The target was an SRPBCC domain-containing protein from Actinomycetes, with this sequence: MRIIDTSVVVAAPVDVVWRTLLDFGAYPLWNPFIVSISGAAVVGARLTVRIRPPGGRAMTFTPTVRAVEPGRRLSWRGAAPVPGLFAGVHEFVLDADGDRTVVGHRERFTGLLVPLLRGTLDRTARGFVECNEALRARAGTRPAGPAAGV

The starting design was a 64-residue minibinder: DDDDDDEEVEEELEELAESVLHNFFPKGPDSEKNEKKAFELLKKIIRLLNKRAASKKKRRSLQQ

The two are predicted to dock like this:
Amino acid sequence: MRIIDTSVVVAAPVDVVWRTLLDFGAYPLWNPFIVSISGAAVVGARLTVRIRPPGGRAMTFTPTVRAVEPGRRLSWRGAAPVPGLFAGVHEFVLDADGDRTVVGHRERFTGLLVPLLRGTLDRTARGFVECNEALRARAGTRPAGPAAGV
Amino acid sequence: DDDDDDEEVEEELEELAESVLHNFFPKGPDSEKNEKKAFELLKKIIRLLNKRAASKKKRRSLQQ
């Protein structure tokens, strides 16, 4: 199995970062790794997620939402239809740090194909870092909503 | 030479594994066709893994 575990500090309050992550329709405007995502951010809902790792082909997944904990955790799980072949649990975890946010961005990959995908998953790990930097830029420079100023 | 052969086989296995994922995950009008293709690719992976294992066993026997 393989774990990708990255983090970034975003110069924005946790509610701004959370709203940025949940604004699925805006992802094509800013996210070079998760180039599109659609569906409802509701536990049990199926998403359509298009991923473009650096140097690799774009790939579309249809994961199921696992967690939507406001201002804290967003997670989804995708799996191939053959049990034990390939699955991933993708997760964003937010921790408020004053007026900044620490974002954990991780995925656990399991299944028989994982050992065959080392180069693919190495490129994916670089994609996580690109996503984190894009999130930092997007949320850290966005005007806050009506509750801004806090 | 053995390192070159192993690297080429690993590259082929990774390409096949990526193709399996590309055929299992997109939803659309061709889902049944894509799943059949994914299973064909899995069979190729299994055959290549078996061939690699047989080659390693033969080399080990000749070295002893």
């Amino acid at each position: 199995m393989r774990i990708i575990d990255t983090s970034v500090v975003v110069a924005a309050p946790v509610d701004v970062v959370w709203r940025t992550l949940l604004d699925f329709g805006a992802y094509p405007l800013w996210n070079p790794f998760i180039v599109s995502i659609s569906g409802a951010a509701v536990v049990g809902a199926r998403l359509t997620v298009r991923i473009r790792p650096p140097g690799g082909r774009a790939m579309t997944f249809t994961p199921t939402v696992r967690a939507v904990e406001p201002g804290r955790r967003l997670s989804w799980r995708g799996a191939a239809p053959v049990p034990g072949l390939f699955a991933g649990v993708h997760e964003f975890v937010l921790d408020a740090d004053g007026d900044r946010t620490v974002v954990g961005h991780r995925e656990r990959f399991t299944g028989l194909l994982v050992p065959l995908l080392r180069g693919t998953l190495d490129r994916t790990a670089r994609g996580f870092v690109e996503c984190n930097e894009a999130l930092r830029a997007r949320a850290g420079t966005r005007p806050a909503g009506p509750a801004a100023g806090v | 030479d053995d390192d070159d052969d192993d690297e080429e086989v690993e590259e082929e296995l990774e390409e096949l594994a990526e193709s399996v994922l590309h055929n299992f995950f997109p939803k659309g009008p061709d889902s049944e066709k894509n799943e059949k293709k994914a299973f064909e690719l899995l069979k190729k992976i299994i055959r290549l893994l078996n061939k690699r294992a047989a080659s390693k066993k033969k080399r080990r026997s000749l070295q002893q």

Every structure and outcome that follows was predicted by a model, and none was measured in the laboratory.

The first candidate put tyrosine in place of Glu35, a residue on the binder's second helix that only grazed the target's Pro81. Computed binding went up, and this design became the baseline on which later mutations were made. Tyr35 rested against Pro81, probably because an aromatic face suits a proline ring better than a charged carboxylate does.

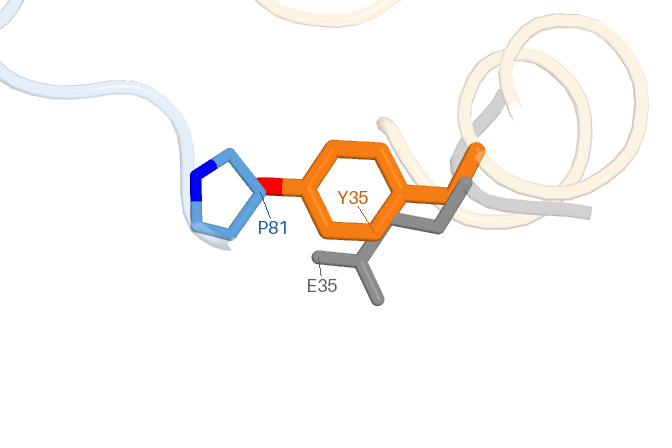
Tyrosine in place of Glu35 near Pro81, with the old side chain in gray, the new one in orange and the target in blue. Only one of the repeated predictions is pictured each time, with dashes for its possible hydrogen bonds; only those that persist from model to model count as bonds in the text.

Next came isoleucine in place of Leu42, also on the second helix, where the leucine met the target's Leu85. Computed binding fell sharply, and the mutation was dropped. The model could not place this binder reliably, so there were no contacts to explain the loss. Isoleucine branches closer to the backbone, which may have suited the helix or its packing poorly.

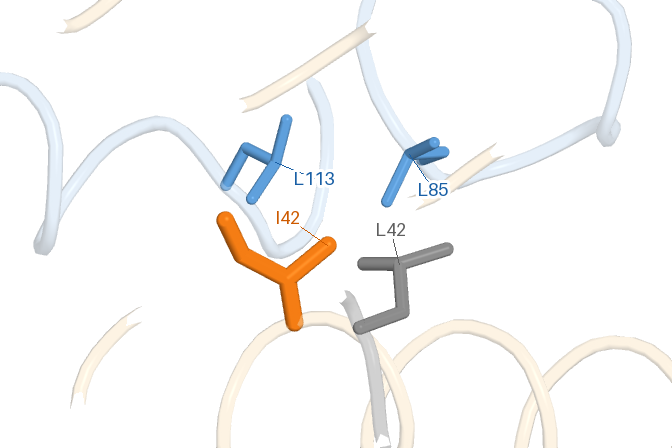
Isoleucine in place of Leu42, with the target's Leu85 and Leu113.

On the binder's first helix, a candidate carried serine in place of Glu14. The glutamate lay against the target's Leu116, Leu117 and Gly119, and hydrogen-bonded to the backbone of Gly119 and Thr120 and to the Thr120 side chain. Computed binding went down, so Glu14 stayed. Ser14 merely brushed Leu116 and was presumably too short to reach those hydrogen-bond partners.

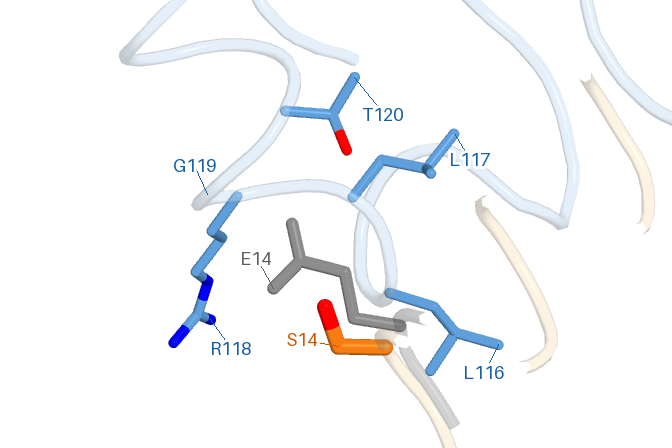
Serine in place of Glu14, beside the target's Leu116 through Thr120.

Back on the second helix, phenylalanine in place of Leu42 again changed the side chain facing the target's Leu85. The result was a large drop in computed binding, and leucine was kept. Phe42 still touched Leu85 and also reached the target's Leu113, so lost contact was not the explanation. Perhaps the rigid ring fitted the available space badly.

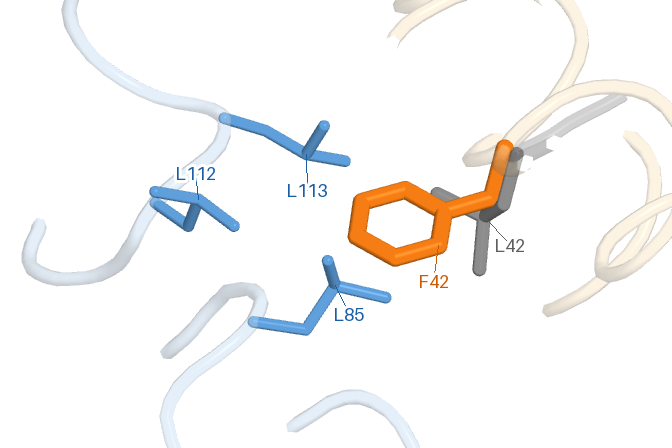
Phenylalanine in place of Leu42, with the target's Leu85, Leu112 and Leu113.

Another candidate had asparagine in place of Phe24, which sat late in the first helix against the target's Ala80, Pro81 and Leu85. This lowered computed binding and was set aside. Asn24 retained only Pro81, and the binder's Phe39 came away from the target's Val82. A small polar amide was probably poor cover for this nonpolar loop.

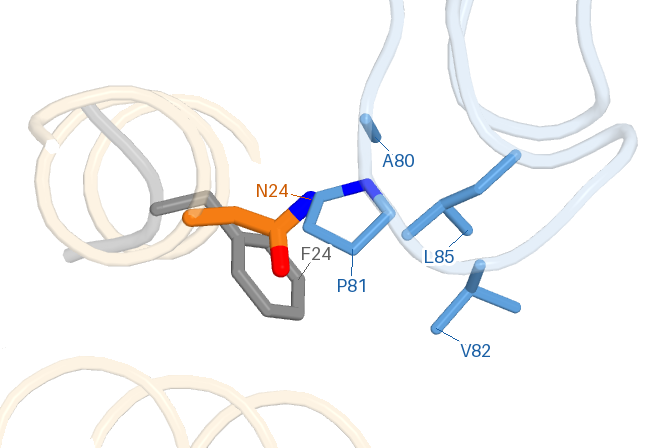
Asparagine in place of Phe24, with the target's Ala80, Pro81, Val82 and Leu85.

A helical turn earlier came tyrosine in place of Val20, whose partner on the target was Leu113. Computed binding went down steeply, leaving the baseline as it was. Tyr20 kept Leu113 and extended to the target's Ala80 and Leu85, but the binder's Phe24 lost Leu85 and its Phe39 lost Val82. The larger ring seems to have crowded its neighbours out of their contacts.

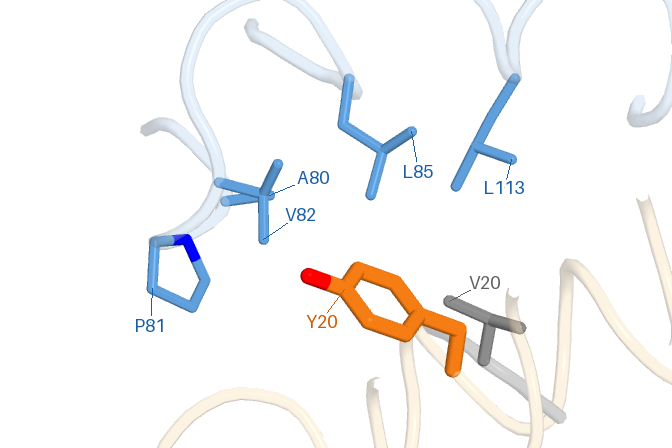
Tyrosine in place of Val20, with target residues including Ala80, Leu85 and Leu113.

Then came methionine in place of Phe25, at the end of the first helix. The phenylalanine nestled among the target's Phe61, Ala79, Ala80 and Phe86, while its backbone hydrogen-bonded to that of Thr60. Computed binding rose, and Met25 joined Tyr35 in the baseline.

Met25 kept the nonpolar contacts and added the target's Gly78, and its backbone now bonded to both the backbone and the side chain of Thr62. In the binder's adjoining loop, Pro26 settled on the target's Thr60 and the Lys27 backbone bonded to Thr62, although the lysine's charge came close to the target's Arg46. The flexible methionine may have filled the pocket while letting the backbone lie more snugly along the target's strand.

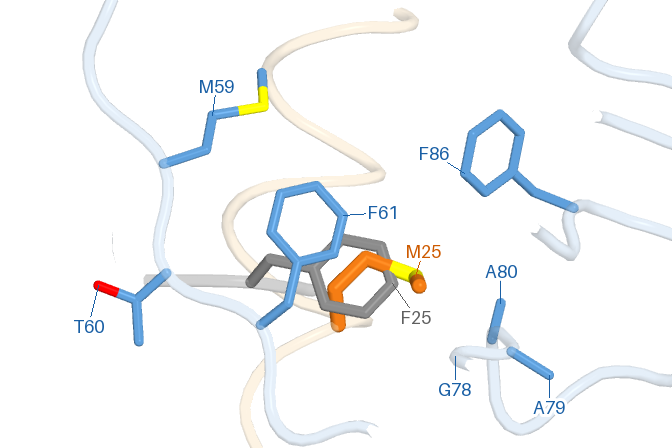
Methionine in place of Phe25, with the target's Met59 through Phe61, Gly78 through Ala80, and Phe86.

The following candidate put glutamine in place of His22, a first-helix residue that leaned on the target's Arg57. Computed binding was essentially unchanged, and histidine remained. Gln22 touched Arg57 and also the target's Met59, suggesting that either polar side chain could serve here and that the added contact was worth little.

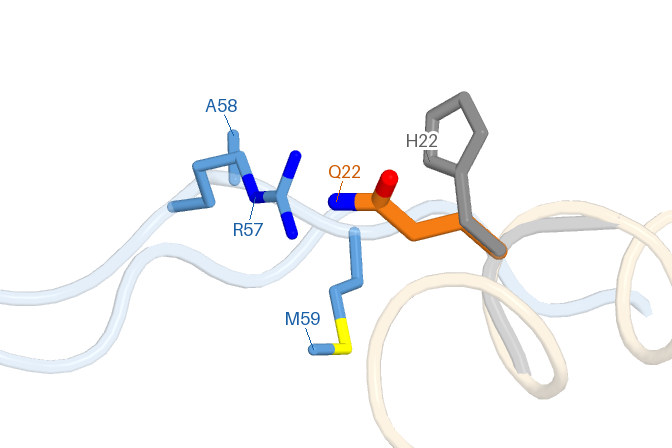
Glutamine in place of His22, with the target's Arg57, Ala58 and Met59.

With asparagine in place of Glu14, the mutation fell on the binder residue that touched the target's Leu117 and Gly119 and hydrogen-bonded to Gly119 and Thr120. Computed binding plunged, and the glutamate was retained. No trustworthy arrangement of the complex emerged. Asparagine lacks glutamate's reach and charge, which may have mattered, but there were no contacts to show why it cost more than serine.

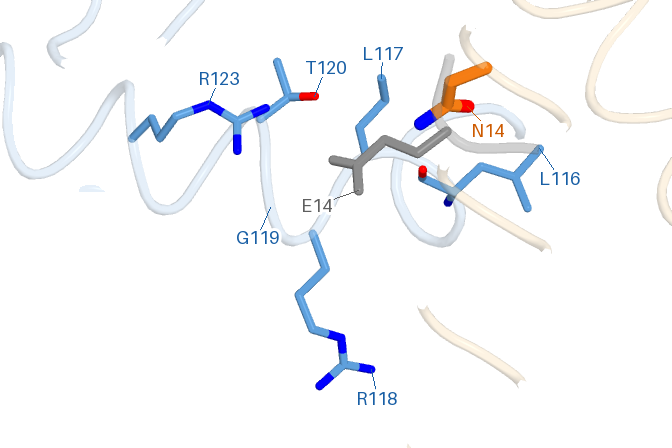
Asparagine in place of Glu14, laid onto the baseline's pose, with the target's Leu116 through Thr120 and Arg123.

In the loop between the binder's helices, glycine in place of Pro26 replaced the ring resting on the target's Thr60. Computed binding declined, so proline stayed. Gly26 hardly reached Thr60, the binder's Met25 lost its bond to the target's Thr62 side chain, and its His22 left Arg57. The binder's Leu21 did gain the target's Leu113, and Lys27 moved away from Arg46, but glycine probably loosened a loop that proline had held in shape.

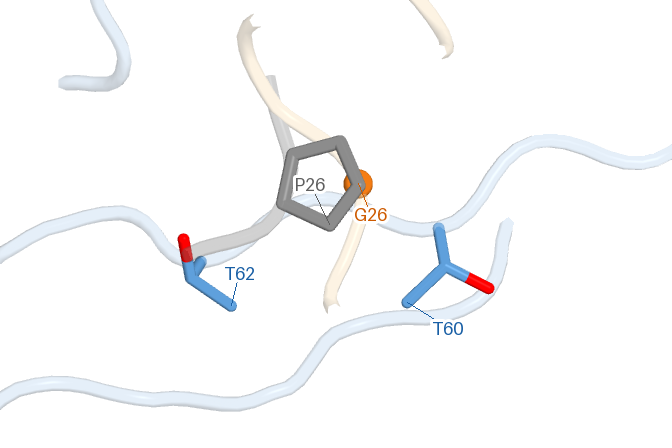
Glycine in place of Pro26, with the target's Thr60 and Thr62.

The next mutation was serine in place of Glu18 on the first helix. This glutamate touched the target's Met59 and Thr120, hydrogen-bonded to Thr120 and formed a salt bridge with Arg123. Computed binding held about level, and the baseline stood. Ser18 only skimmed the target's Leu117 and Thr120, while the binder's Glu14 picked up Leu116 and its Leu21 traded Met59 for Leu113. Those shifts may have compensated, or the salt bridge may have offered little over contact with water.

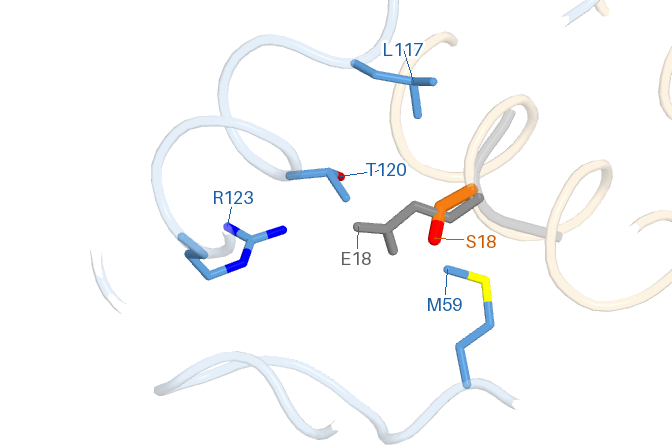
Serine in place of Glu18, with the target's Met59, Leu117, Thr120 and Arg123.

Proline in place of Lys27 altered the binder loop residue that sat near the target's similarly charged Arg46 and bonded through its backbone to Thr62. Down went computed binding, and the mutation was discarded. The charge pairing was gone and the binder's Leu21 gained Leu113, but Pro27 scarcely met Thr62, and Met25 lost its bond to the Thr62 backbone. Proline restricts the backbone and has no amide hydrogen, so it likely disturbed this hydrogen bonding.

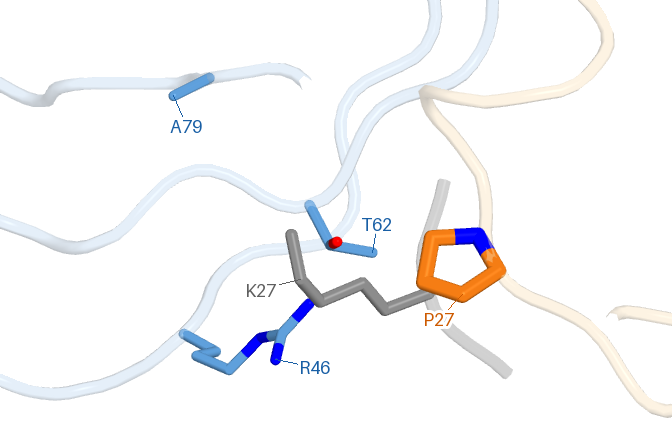
Proline in place of Lys27, with the target's Arg46, Thr62 and Ala79.

A further candidate carried histidine in place of Phe24, which in this baseline spanned the target's Ala80, Pro81, Val82 and Leu85. Computed binding dropped a long way, and phenylalanine kept its place. His24 held only Ala80 and Pro81, while the binder's Pro26 left the target's Thr60 and its Lys27 left Thr62 and Arg46. Taken with asparagine, this suggested that the site needed a large nonpolar surface, which a smaller, polar ring could not supply.

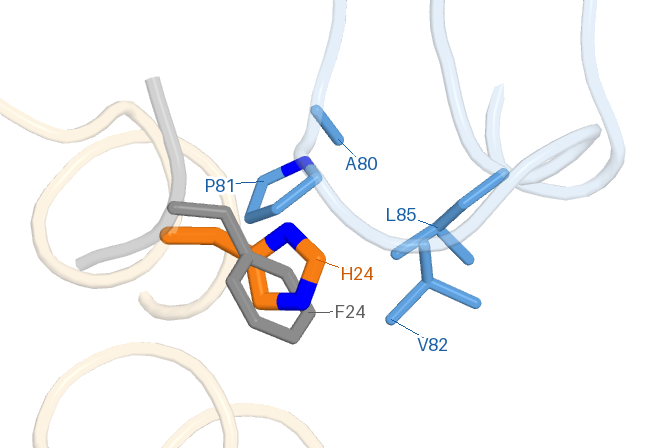
Histidine in place of Phe24, with the target's Ala80, Pro81, Val82 and Leu85.

Near the far end of the second helix, arginine went in place of Gln63, which had no lasting contact with the target. Computed binding hardly moved, and the mutation was not adopted. Arg63 found no stable partner either, probably because it lay too far away, and a new contact between the binder's Lys27 and the target's Arg46 made no evident difference.

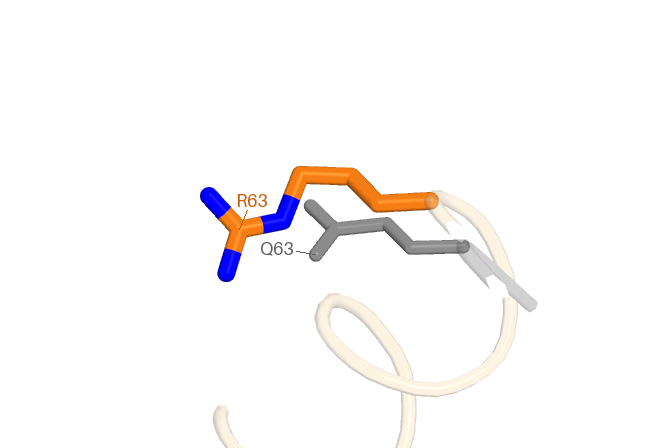
Arginine in place of Gln63, with no target residue near enough to draw.

Valine in place of Leu21 shortened a first-helix side chain lying against the target's Met59, Phe86 and Leu117. There was no clear change in computed binding, so leucine remained. Val21 touched the target's Phe61 and Phe86, and the binder's Met25 lost its bond to the Thr62 backbone. This hydrophobic patch apparently allowed more than one way of packing.

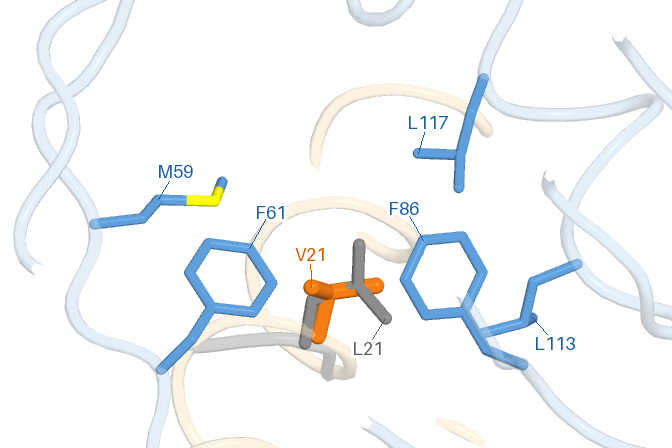
Valine in place of Leu21, with the target's Met59, Phe61, Phe86, Leu113 and Leu117.

Serine in place of Glu14 then came up again, now with Met25 present. The glutamate still touched the target's Leu117 and Gly119 and hydrogen-bonded to Gly119 and Thr120. Computed binding fell, and the baseline was kept. Ser14 made only glancing contact with the target's Leu116 and Thr120, while the binder's Leu21 gained Leu113 and its Met25 lost the Thr62 backbone bond. Once more, serine appeared too short for the job.

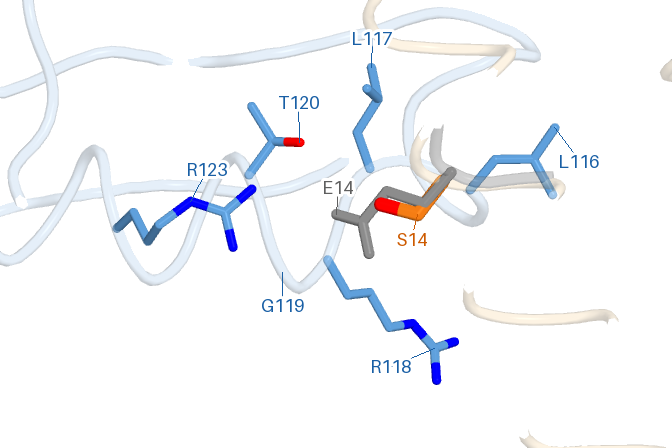
Serine in place of Glu14, with the target's Leu116 through Thr120 and Arg123.

Another candidate put methionine in place of Leu42, the second-helix partner of the target's Leu85. Computed binding stayed about where it was, and leucine was retained. Met42 touched Leu85 too. Being flexible and unbranched, it could presumably mimic leucine where isoleucine and phenylalanine could not.

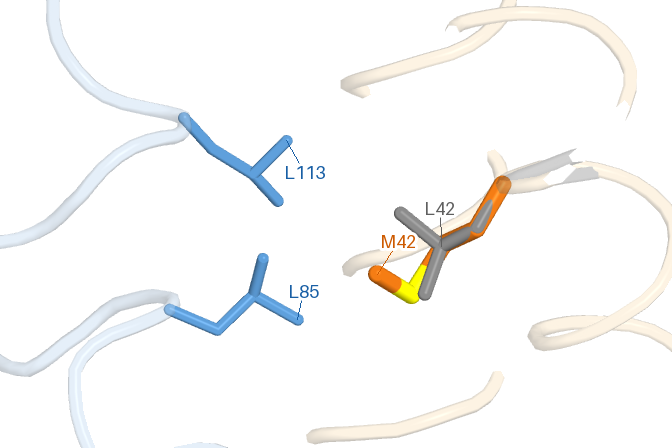
Methionine in place of Leu42, with the target's Leu85 and Leu113.

The best design overall therefore carried tyrosine in place of Glu35 and methionine in place of Phe25. Its computed binding was higher than the starting design's, and its interface was predicted with confidence. Its sequence was: DDDDDDEEVEEELEELAESVLHNFMPKGPDSEKNYKKAFELLKKIIRLLNKRAASKKKRRSLQQ

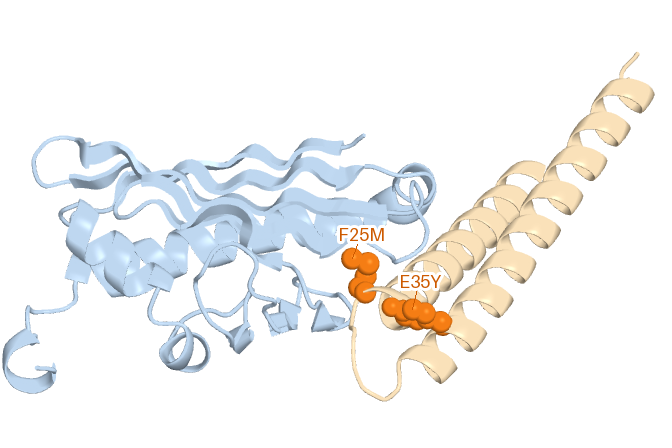
The whole final complex, with the target in pale blue, the binder in pale orange, and the Met25 and Tyr35 side chains as orange spheres.

So what did this target want from a binder? The predictions favored nonpolar cover for its loop from Ala80 to Leu85, supplied by the binder's Phe24, Tyr35 and Phe39, with leucine or methionine at position 42. They favored a compact Val20 against the target's Leu113, and a flexible Met25 beside its Phe61 and Phe86. For hydrogen bonding, they favored the long, acidic Glu14 reaching the target's Gly119 and Thr120, and a binder loop of Pro26 and Lys27 lying along Thr60 and Thr62. Binder positions 18, 21, 22 and 63 each tolerated the one substitution tried.

The predictions argued against shorter side chains at binder position 14, a bulky ring at 20, polar residues at 24, glycine at 26, proline at 27, and isoleucine or phenylalanine at 42. Touching more of the target did not by itself raise computed binding; the side chain apparently also had to fit without displacing its neighbours.